Nanobody variants against a Phyllobacteriaceae response regulator

The nanobody covered a surface of a Phyllobacteriaceae response regulator made up of a short strand, the loops at either end of it and the two flanking helices. This surface mixed aromatic and proline side chains with acidic ones. Nothing was measured at the bench, and all structures and effects on binding were computed predictions.

Target sequence: MRILLLEDEFLIAMDVEQLCRDNGAREVVTVKDLDEIEQDKVAENFDAAILDVMVSGTSTLGFARRIRAQRLPFIFASGYTDMDEVFQTFPGIPVVDKPYSGGDLIEALAAAISRLRGSGRV

Starting nanobody sequence: QVQLVESGGGVVQPGRSLRLSCAASGFVSRIVYEGWYRQAPGKQRELVASIRVASGSTNYADSVKGRFTISRDNSKNTMYLQMNSLKPEDTAVYYCATVTKLRYIFDWYWGQGTQVTVSS

Structure prediction before any mutation:
């Protein structure tokens, strides 16, 4: 499993990378800026994504819409305080709030993958 | 754990009204966000109306503004959607949804859906 991580805080990114590898990820690609990504080909290169809501001062919600259209499983992992737009725009997508535990993150990611790989999409 | 039960759907003529109810049970004190979503055949599920539990702040899809009203009865843990001036375009399965927060995890819970059909 190859995971895209949008996270601009180095120590958080290192912790998430190790957590994902310990739980069976083959590779984690960490990106600190949306300009680093070919946004229309993400599902061709990754099996899942973990998104901070804000990365380097930029909202990732537009990017999240693009990867949803590509049918890529993803979660939000964020310390952002106003989650209304996330809930309104991304119903059913798991969210973990910072400071989350590694168990919380892995459970959320597994739920997102299971939801899309199950026969029903909601 | 939160369980949601919708009611109030049906078949009505254009211009008429319906009131949907969503009764919540279980760990209802952790609910931070509630909403109504709808899904028409062949379309993606979309937001209709939402309410933030703490502030009472509401939001509506542009297509329903001025016609639909979301409200909550805190004593009954029940959310309502008053749907006035119904149009054929409003035909869909309507789902209530909640988001709970326990420590650092936001969890989604969904009702079973109630059919609303607007036709002459």
């Amino acid at each position: 499993m190859r995971i895209l991580l949008l996270e601009d805080e180095f120590l958080i990114a290192m912790d998430v990378e190790q957590l994902c590898r310990d739980n069976g990820a083959r590779e984690v690609v960490t990106v600190k800026d949306l300009d680093e990504i070919e946004q229309d080909k993400v599902a061709e290169n990754f099996d899942a994504a973990i998104l901070d809501v804000m990365v380097s001062g930029t909202s990732t919600l537009g990017f999240a819409r693009r990867i949803r259209a590509q049918r890529l499983p993803f979660i939000f992992a964020s310390g952002y305080t106003d989650m209304d737009e996330v809930f309104q725009t991304f119903p059913g997508i798991p969210v973990v709030d910072k400071p989350y535990s590694g168990g919380d993150l892995i459970e959320a990611l597994a739920a997102a993958i299971s939801r899309l790989r199950g026969s029903g999409r909601v | 754990q939160v369980q949601l039960v919708e009611s109030g759907g049906g078949v009505v003529q254009p211009g008429r009204s319906l009131r949907l109810s969503c009764a919540a049970s279980g760990f209802v004190s952790r609910i931070v966000y509630e909403g109504w979503y709808r899904q028409a055949p062949g379309k993606q599920r979309e937001l209709v109306a939402s309410i933030r539990v703490a502030s009472g702040s509401t939001n509506y899809a542009d297509s329903v503004k001025g016609r639909f009203t979301i409200s909550r009865d805190n004593s009954k843990n029940t959310m309502y959607l008053q749907m006035n001036s119904l149009k054929p375009e409003d035909t869909a399965v309507y789902y209530c949804a909640t988001v709970t927060k326990l420590r650092y995890i936001f969890d989604w819970y969904w009702g079973q859906g109630t059919q609303v059909t607007v036709s002459s």

Numbering ran sequentially along each chain and followed no antibody scheme. Each mutant was made from, and compared with, the best design at that point, called the parent sequence.

The predicted result for Trp108Val was a large setback. In the binder's CDR3, Trp108 had rested against target Phe87, Pro91 and Gly92 and hydrogen bonded to the backbone of Ile93. The mutant could not be placed reliably on the target, so its contacts were unknown. Valine probably lacked the reach to cover this loop, and its side chain had no hydrogen bond donor.

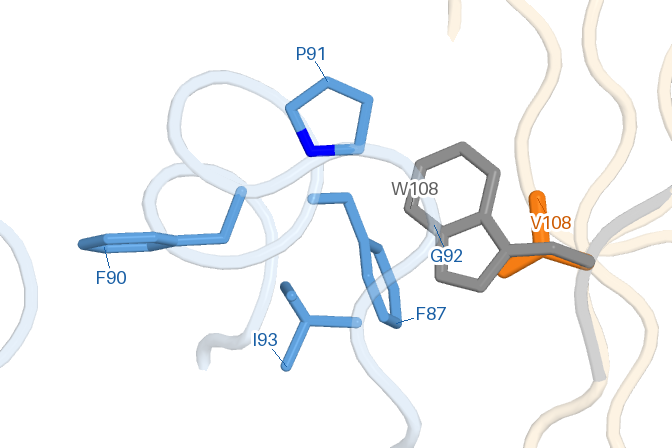
Trp108Val overlaid on the parent's pose near target Phe87, Pro91, Gly92 and Ile93, with the old side chain gray, the new one orange and target residues blue. Only one of the repeated predictions is pictured each time, with dashes for its possible hydrogen bonds; a bond that most other predictions lack is treated as absent in the text.

Tyr33Trp helped predicted binding and was carried forward. Both the old and new CDR1 side chains lay against target Phe87 and Gln88. The broader indole ring may have covered them more fully, though the contacts alone did not explain the gain.

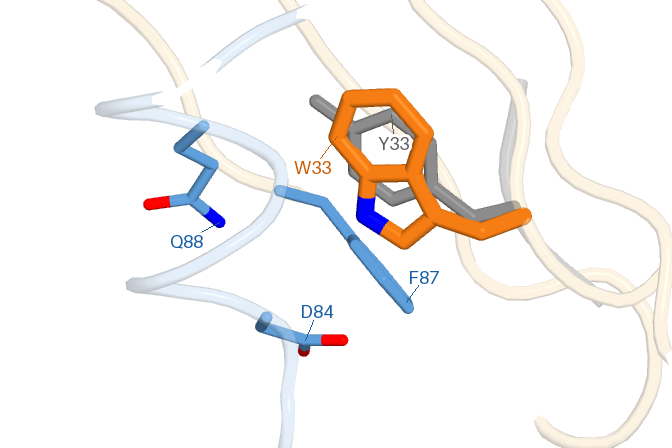
Tyr33Trp beside target Asp84, Phe87 and Gln88.

Tyr104Thr, in the binder's CDR3, greatly strengthened modelled binding and joined the parent sequence. Threonine kept the main-chain hydrogen bond with target Asp97 and the packing against Asp97 and Tyr100. It gave up contact with Pro99 but hydrogen bonded to target Asp104 through both its backbone and its hydroxyl. Nearby, binder Arg103 gained contact with Asp104 and a salt bridge to target Glu107, which binder Ile105 now also touched. The substitution appeared to let this stretch of CDR3 settle against the acidic helix.

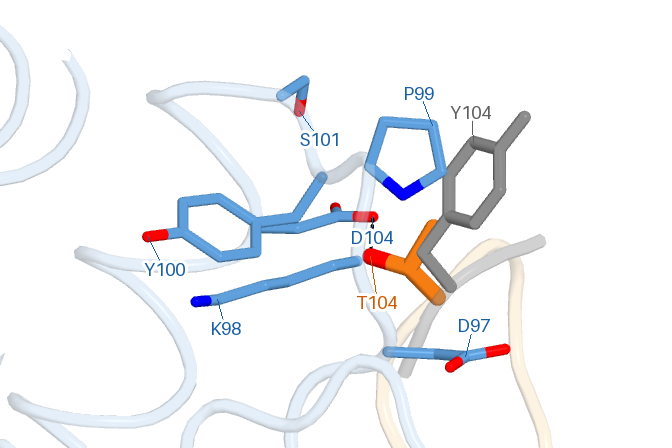
Tyr104Thr with target Asp97, Pro99, Tyr100 and Asp104.

With Thr104Ser in place, the binder roughly matched the parent sequence in predicted binding, and threonine was retained. Serine made the same contacts, including the hydrogen bonds to target Asp104, which suggested that threonine's methyl group mattered little. Elsewhere, binder Arg52 lost a salt bridge to target Asp82 at no evident cost.

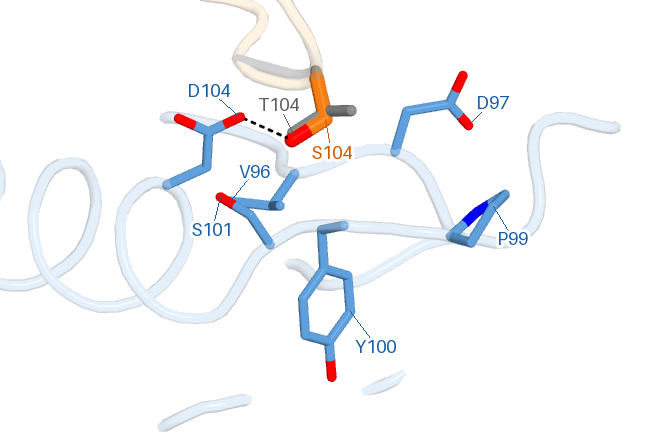
Thr104Ser with target Asp97, Tyr100 and Asp104.

For Arg52Asn, computed binding was lower, so arginine stayed. This CDR2 residue had formed salt bridges with target Asp82 and Asp84, whereas asparagine touched and hydrogen bonded to Asp84 alone. Binder Trp33 and Lys101 gained packing, but binder Arg103 and Thr104 lost some of their contact with target Asp104, and binder Asp107 lost its salt bridge to target Arg115. The penalty may therefore have come from shifts in CDR3 as much as from position 52 itself.

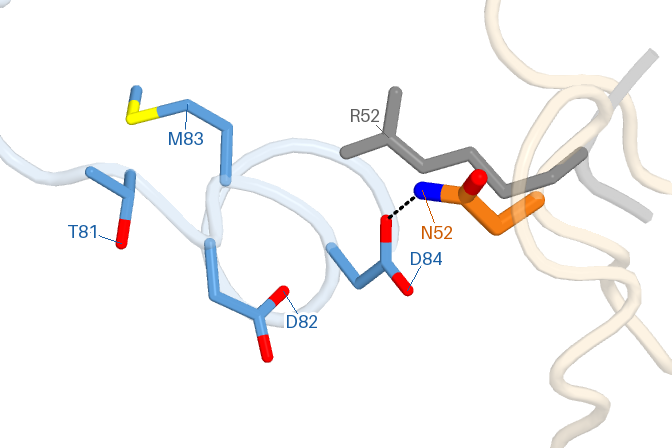
Arg52Asn beside target Thr81, Asp82, Met83 and Asp84.

Once Phe106Lys was made, the predicted interaction was strengthened, and this mutant became the parent sequence. Like phenylalanine, the CDR3 lysine lay along target Phe87, Val95 and Asp97 and paired its backbone with that of Val95. It lost contact with Met83 but added a salt bridge to Asp97, while binder Asp107 came to rest on target Pro94. Lysine's hydrocarbon stem plausibly replaced much of the ring's packing while delivering a positive charge to the carboxylate.

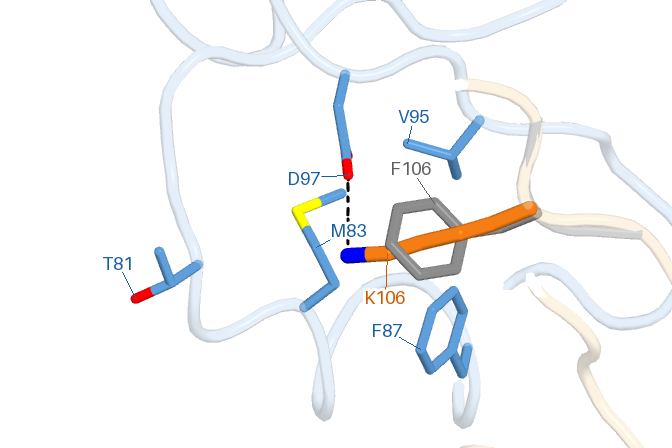
Phe106Lys among target Met83, Phe87, Val95 and Asp97.

The computed result for Thr104Tyr was a setback, and it was not kept. Restoring tyrosine recovered the contact with target Pro99 but removed the hydrogen bonds to target Asp104. Ring packing again seemed a poor exchange for that polar link.

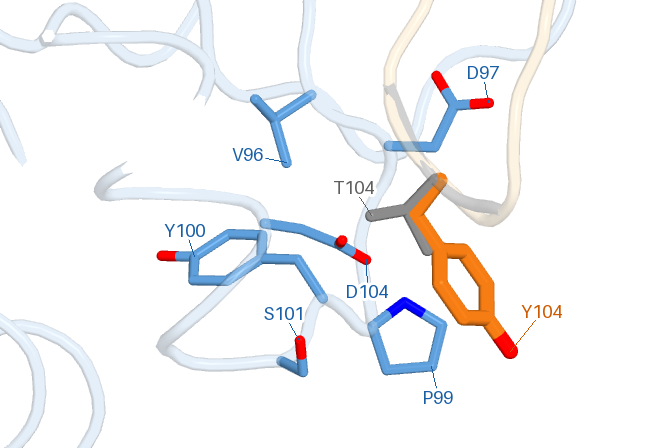
Thr104Tyr with target Asp97, Pro99, Tyr100 and Asp104.

Ser50Trp made little difference to predicted binding, and serine remained. At this CDR2 position, tryptophan still hydrogen bonded to target Gln88 and also leaned on Asp84. Binder Trp33 gained a hydrogen bond to Asp84, while binder Arg52 stopped packing against it. The site apparently had room for a large ring but gave no net reward for it.

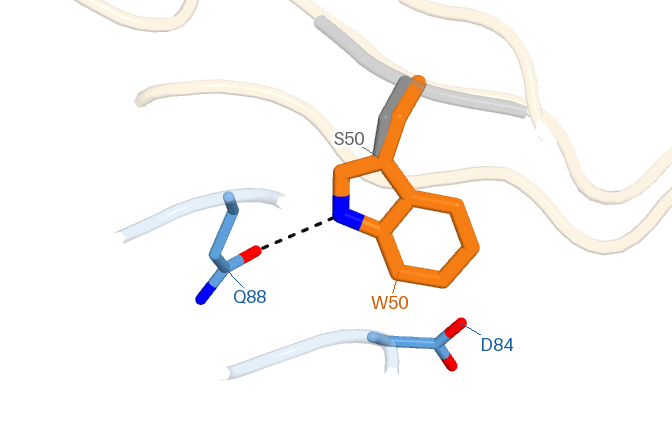
Ser50Trp beside target Asp84 and Gln88.

Trp108Tyr, in the binder's CDR3, greatly weakened modelled binding and was dropped. Tyrosine still reached target Phe87, Pro91 and Gly92, but lost both the packing against Ile93 and the hydrogen bond to its backbone. Binder Arg52 also lost its packing against target Asp84. An aromatic ring alone was evidently insufficient, and the shape of the indole and the placement of its NH were the likely requirements.

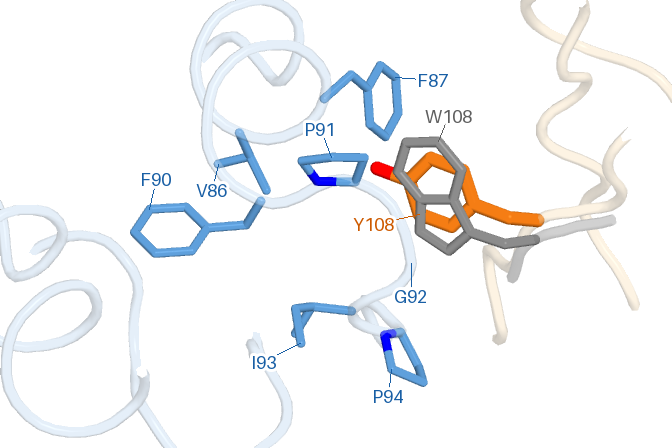
Trp108Tyr with target Phe87, Pro91, Gly92 and Ile93.

With Ile105His in place, the binder fell far short of the parent sequence in predicted binding, so isoleucine was retained. This CDR3 side chain had sat against target Asp104 and Glu107, whereas histidine touched Val96 and Ala108 instead. A flat, polar ring may have fitted the helix surface less well than a branched aliphatic group.

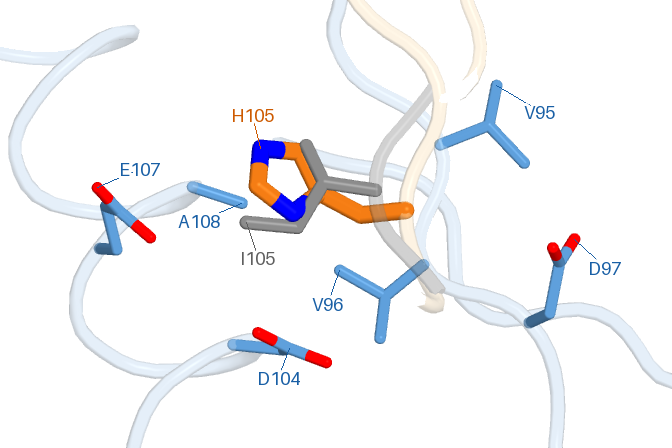
Ile105His among target Val96, Asp104, Glu107 and Ala108.

For Trp108Gln, computed binding was far lower, and the parent sequence stood. No dependable bound structure emerged to compare with tryptophan's contacts at target Phe87 and Pro91 through Ile93. Glutamine could in principle have donated a hydrogen bond, so a donor without the broad, rigid ring seemed inadequate too.

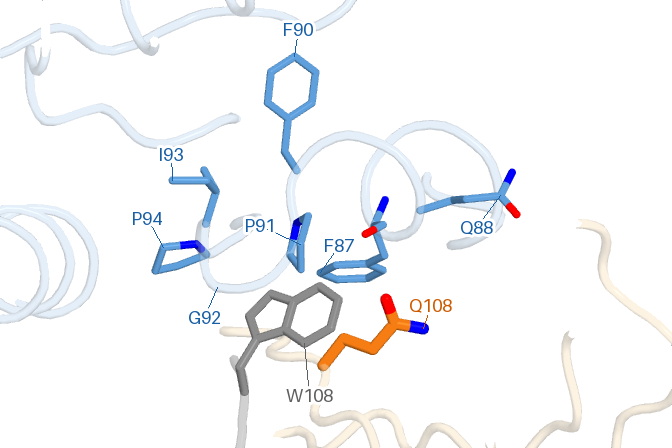
Trp108Gln near target Phe87, Pro91, Gly92 and Ile93.

Once Thr104Arg was made, the predicted interaction stayed about as it was, and threonine was kept. Arginine preserved the backbone hydrogen bonds to target Asp97 and Asp104. It lost the side-chain bond to Asp104, but touched target Pro99 and hydrogen bonded to its backbone. Neither small size nor a hydroxyl therefore appeared essential here.

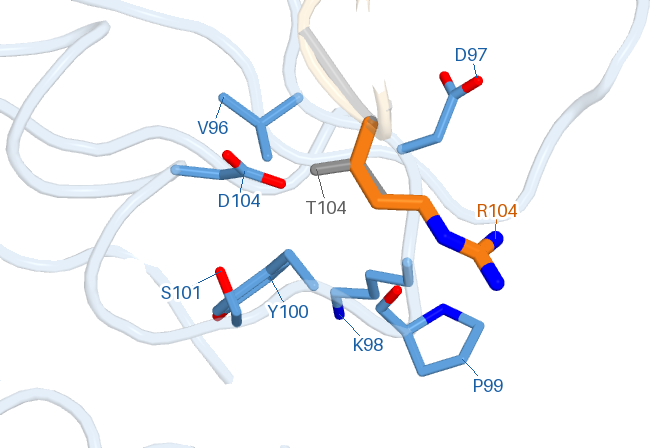
Thr104Arg with target Asp97, Pro99, Tyr100 and Asp104.

The predicted result for Trp108Ile was a large setback, and tryptophan stayed. Where the parent had covered target Phe87 and the adjoining loop, the mutant's position was too uncertain to assign contacts. As with valine, hydrophobic character alone seemed unable to replace the indole.

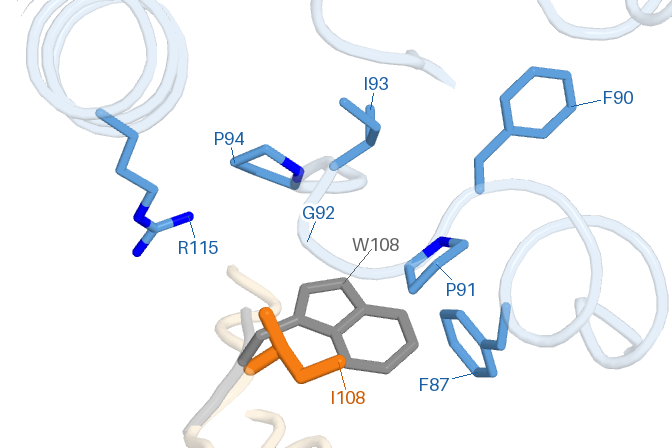
Trp108Ile overlaid on the parent's pose near target Phe87, Pro91, Gly92 and Ile93.

Asp107Ser hurt predicted binding and was not carried forward. The CDR3 aspartate had touched target Pro94 and formed a salt bridge with Arg115, while serine made no persistent contact with the target. Binder Arg52 also stopped packing against target Asp84. Loss of the charge pair with Arg115 was the simplest explanation.

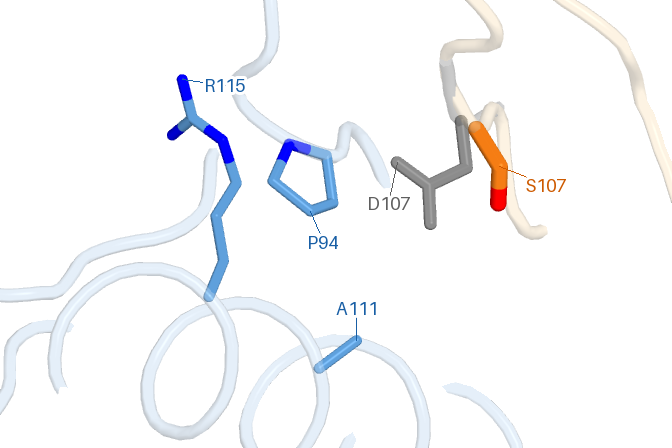
Asp107Ser near target Pro94, Ala111 and Arg115.

Arg52Val, in the binder's CDR2, left modelled binding about level, and the parent sequence was unchanged. Valine gave up the salt bridges to target Asp82 and Asp84 and only grazed Asp84. A new hydrogen bond from binder Trp33 to Asp84 may have compensated, or the salt bridges may have been worth little. Either way, lost charge alone was unlikely to explain the earlier asparagine result, obtained in a different parent.

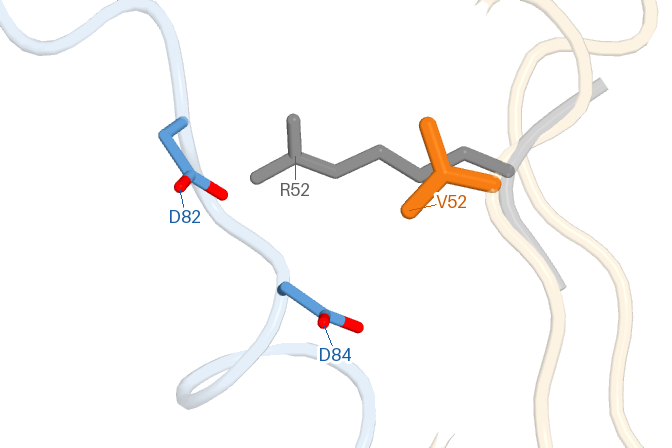
Arg52Val beside target Asp82 and Asp84.

With Thr104Ile in place, the binder was predicted to underperform the parent sequence, and the substitution was dropped. Isoleucine kept the backbone pairing with target Asp97 and lay against target Val96, Tyr100 and Asp104, but made no hydrogen bond to Asp104. Binder Ile105 gained contact with target Ala108, and binder Lys106 lost packing against Asp97. Threonine, serine and arginine had all allowed a backbone hydrogen bond to Asp104, whereas tyrosine and isoleucine had not, making that bond the likeliest distinction.

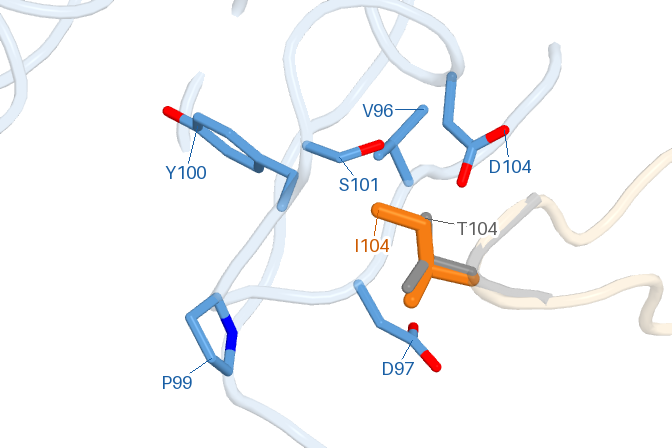
Thr104Ile with target Val96, Asp97, Tyr100 and Asp104.

For Arg52His, computed binding was steady, and arginine remained. Histidine rested against target Asp84 without a salt bridge to it or to Asp82, again suggesting that those charge pairs were dispensable.

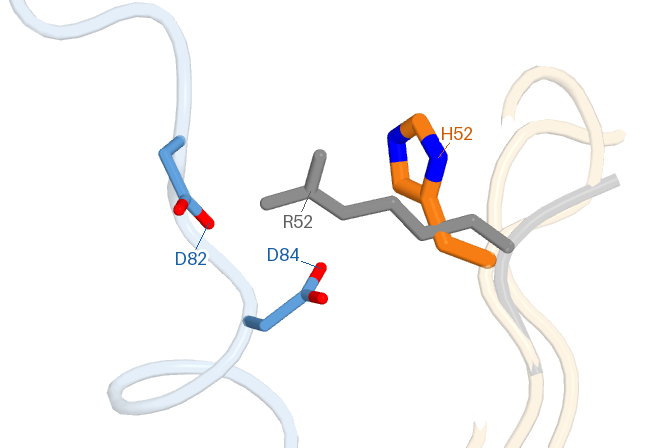
Arg52His beside target Asp82 and Asp84.

The best design overall was Tyr33Trp/Tyr104Thr/Phe106Lys. Its predicted binding was far better than that of the starting nanobody, and its interface was modelled with confidence.

Final nanobody sequence: QVQLVESGGGVVQPGRSLRLSCAASGFVSRIVWEGWYRQAPGKQRELVASIRVASGSTNYADSVKGRFTISRDNSKNTMYLQMNSLKPEDTAVYYCATVTKLRTIKDWYWGQGTQVTVSS

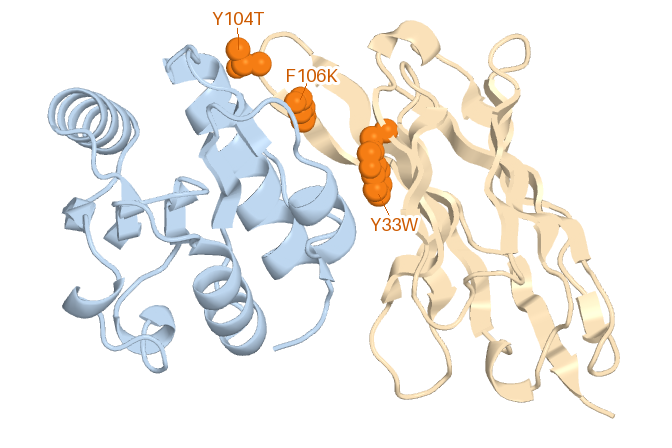
The whole final complex, with the target pale blue, the binder pale orange and the side chains of Tyr33Trp/Tyr104Thr/Phe106Lys as orange spheres.

Taken together, the predictions favored a binder that covered target Phe87 and Pro91 with aromatic rings and ran its CDR3 backbone along the strand from Val95 to Asp97. Binder position 108 needed tryptophan, probably for its combination of broad packing and a hydrogen bond to target Ile93, and position 33 did better with tryptophan than with tyrosine. Binder Tyr37, Leu47, Asn59, Val99 and Trp110 also lined the patch formed by target Phe87, Gln88 and Pro91, but were not varied.

Along the binder's CDR3, the predictions favored threonine, serine or arginine at 104, each allowing a backbone hydrogen bond to target Asp104, and isoleucine at 105. They also favored complementary charges, with binder Lys106 facing target Asp97 and binder Asp107 facing target Arg115. CDR2 was more permissive, accepting tryptophan at 50 and valine or histidine at 52. The binder residues predicted to be worth avoiding were valine, isoleucine, glutamine or tyrosine at 108 and histidine at 105, followed by tyrosine or isoleucine at 104, serine at 107 and asparagine at 52.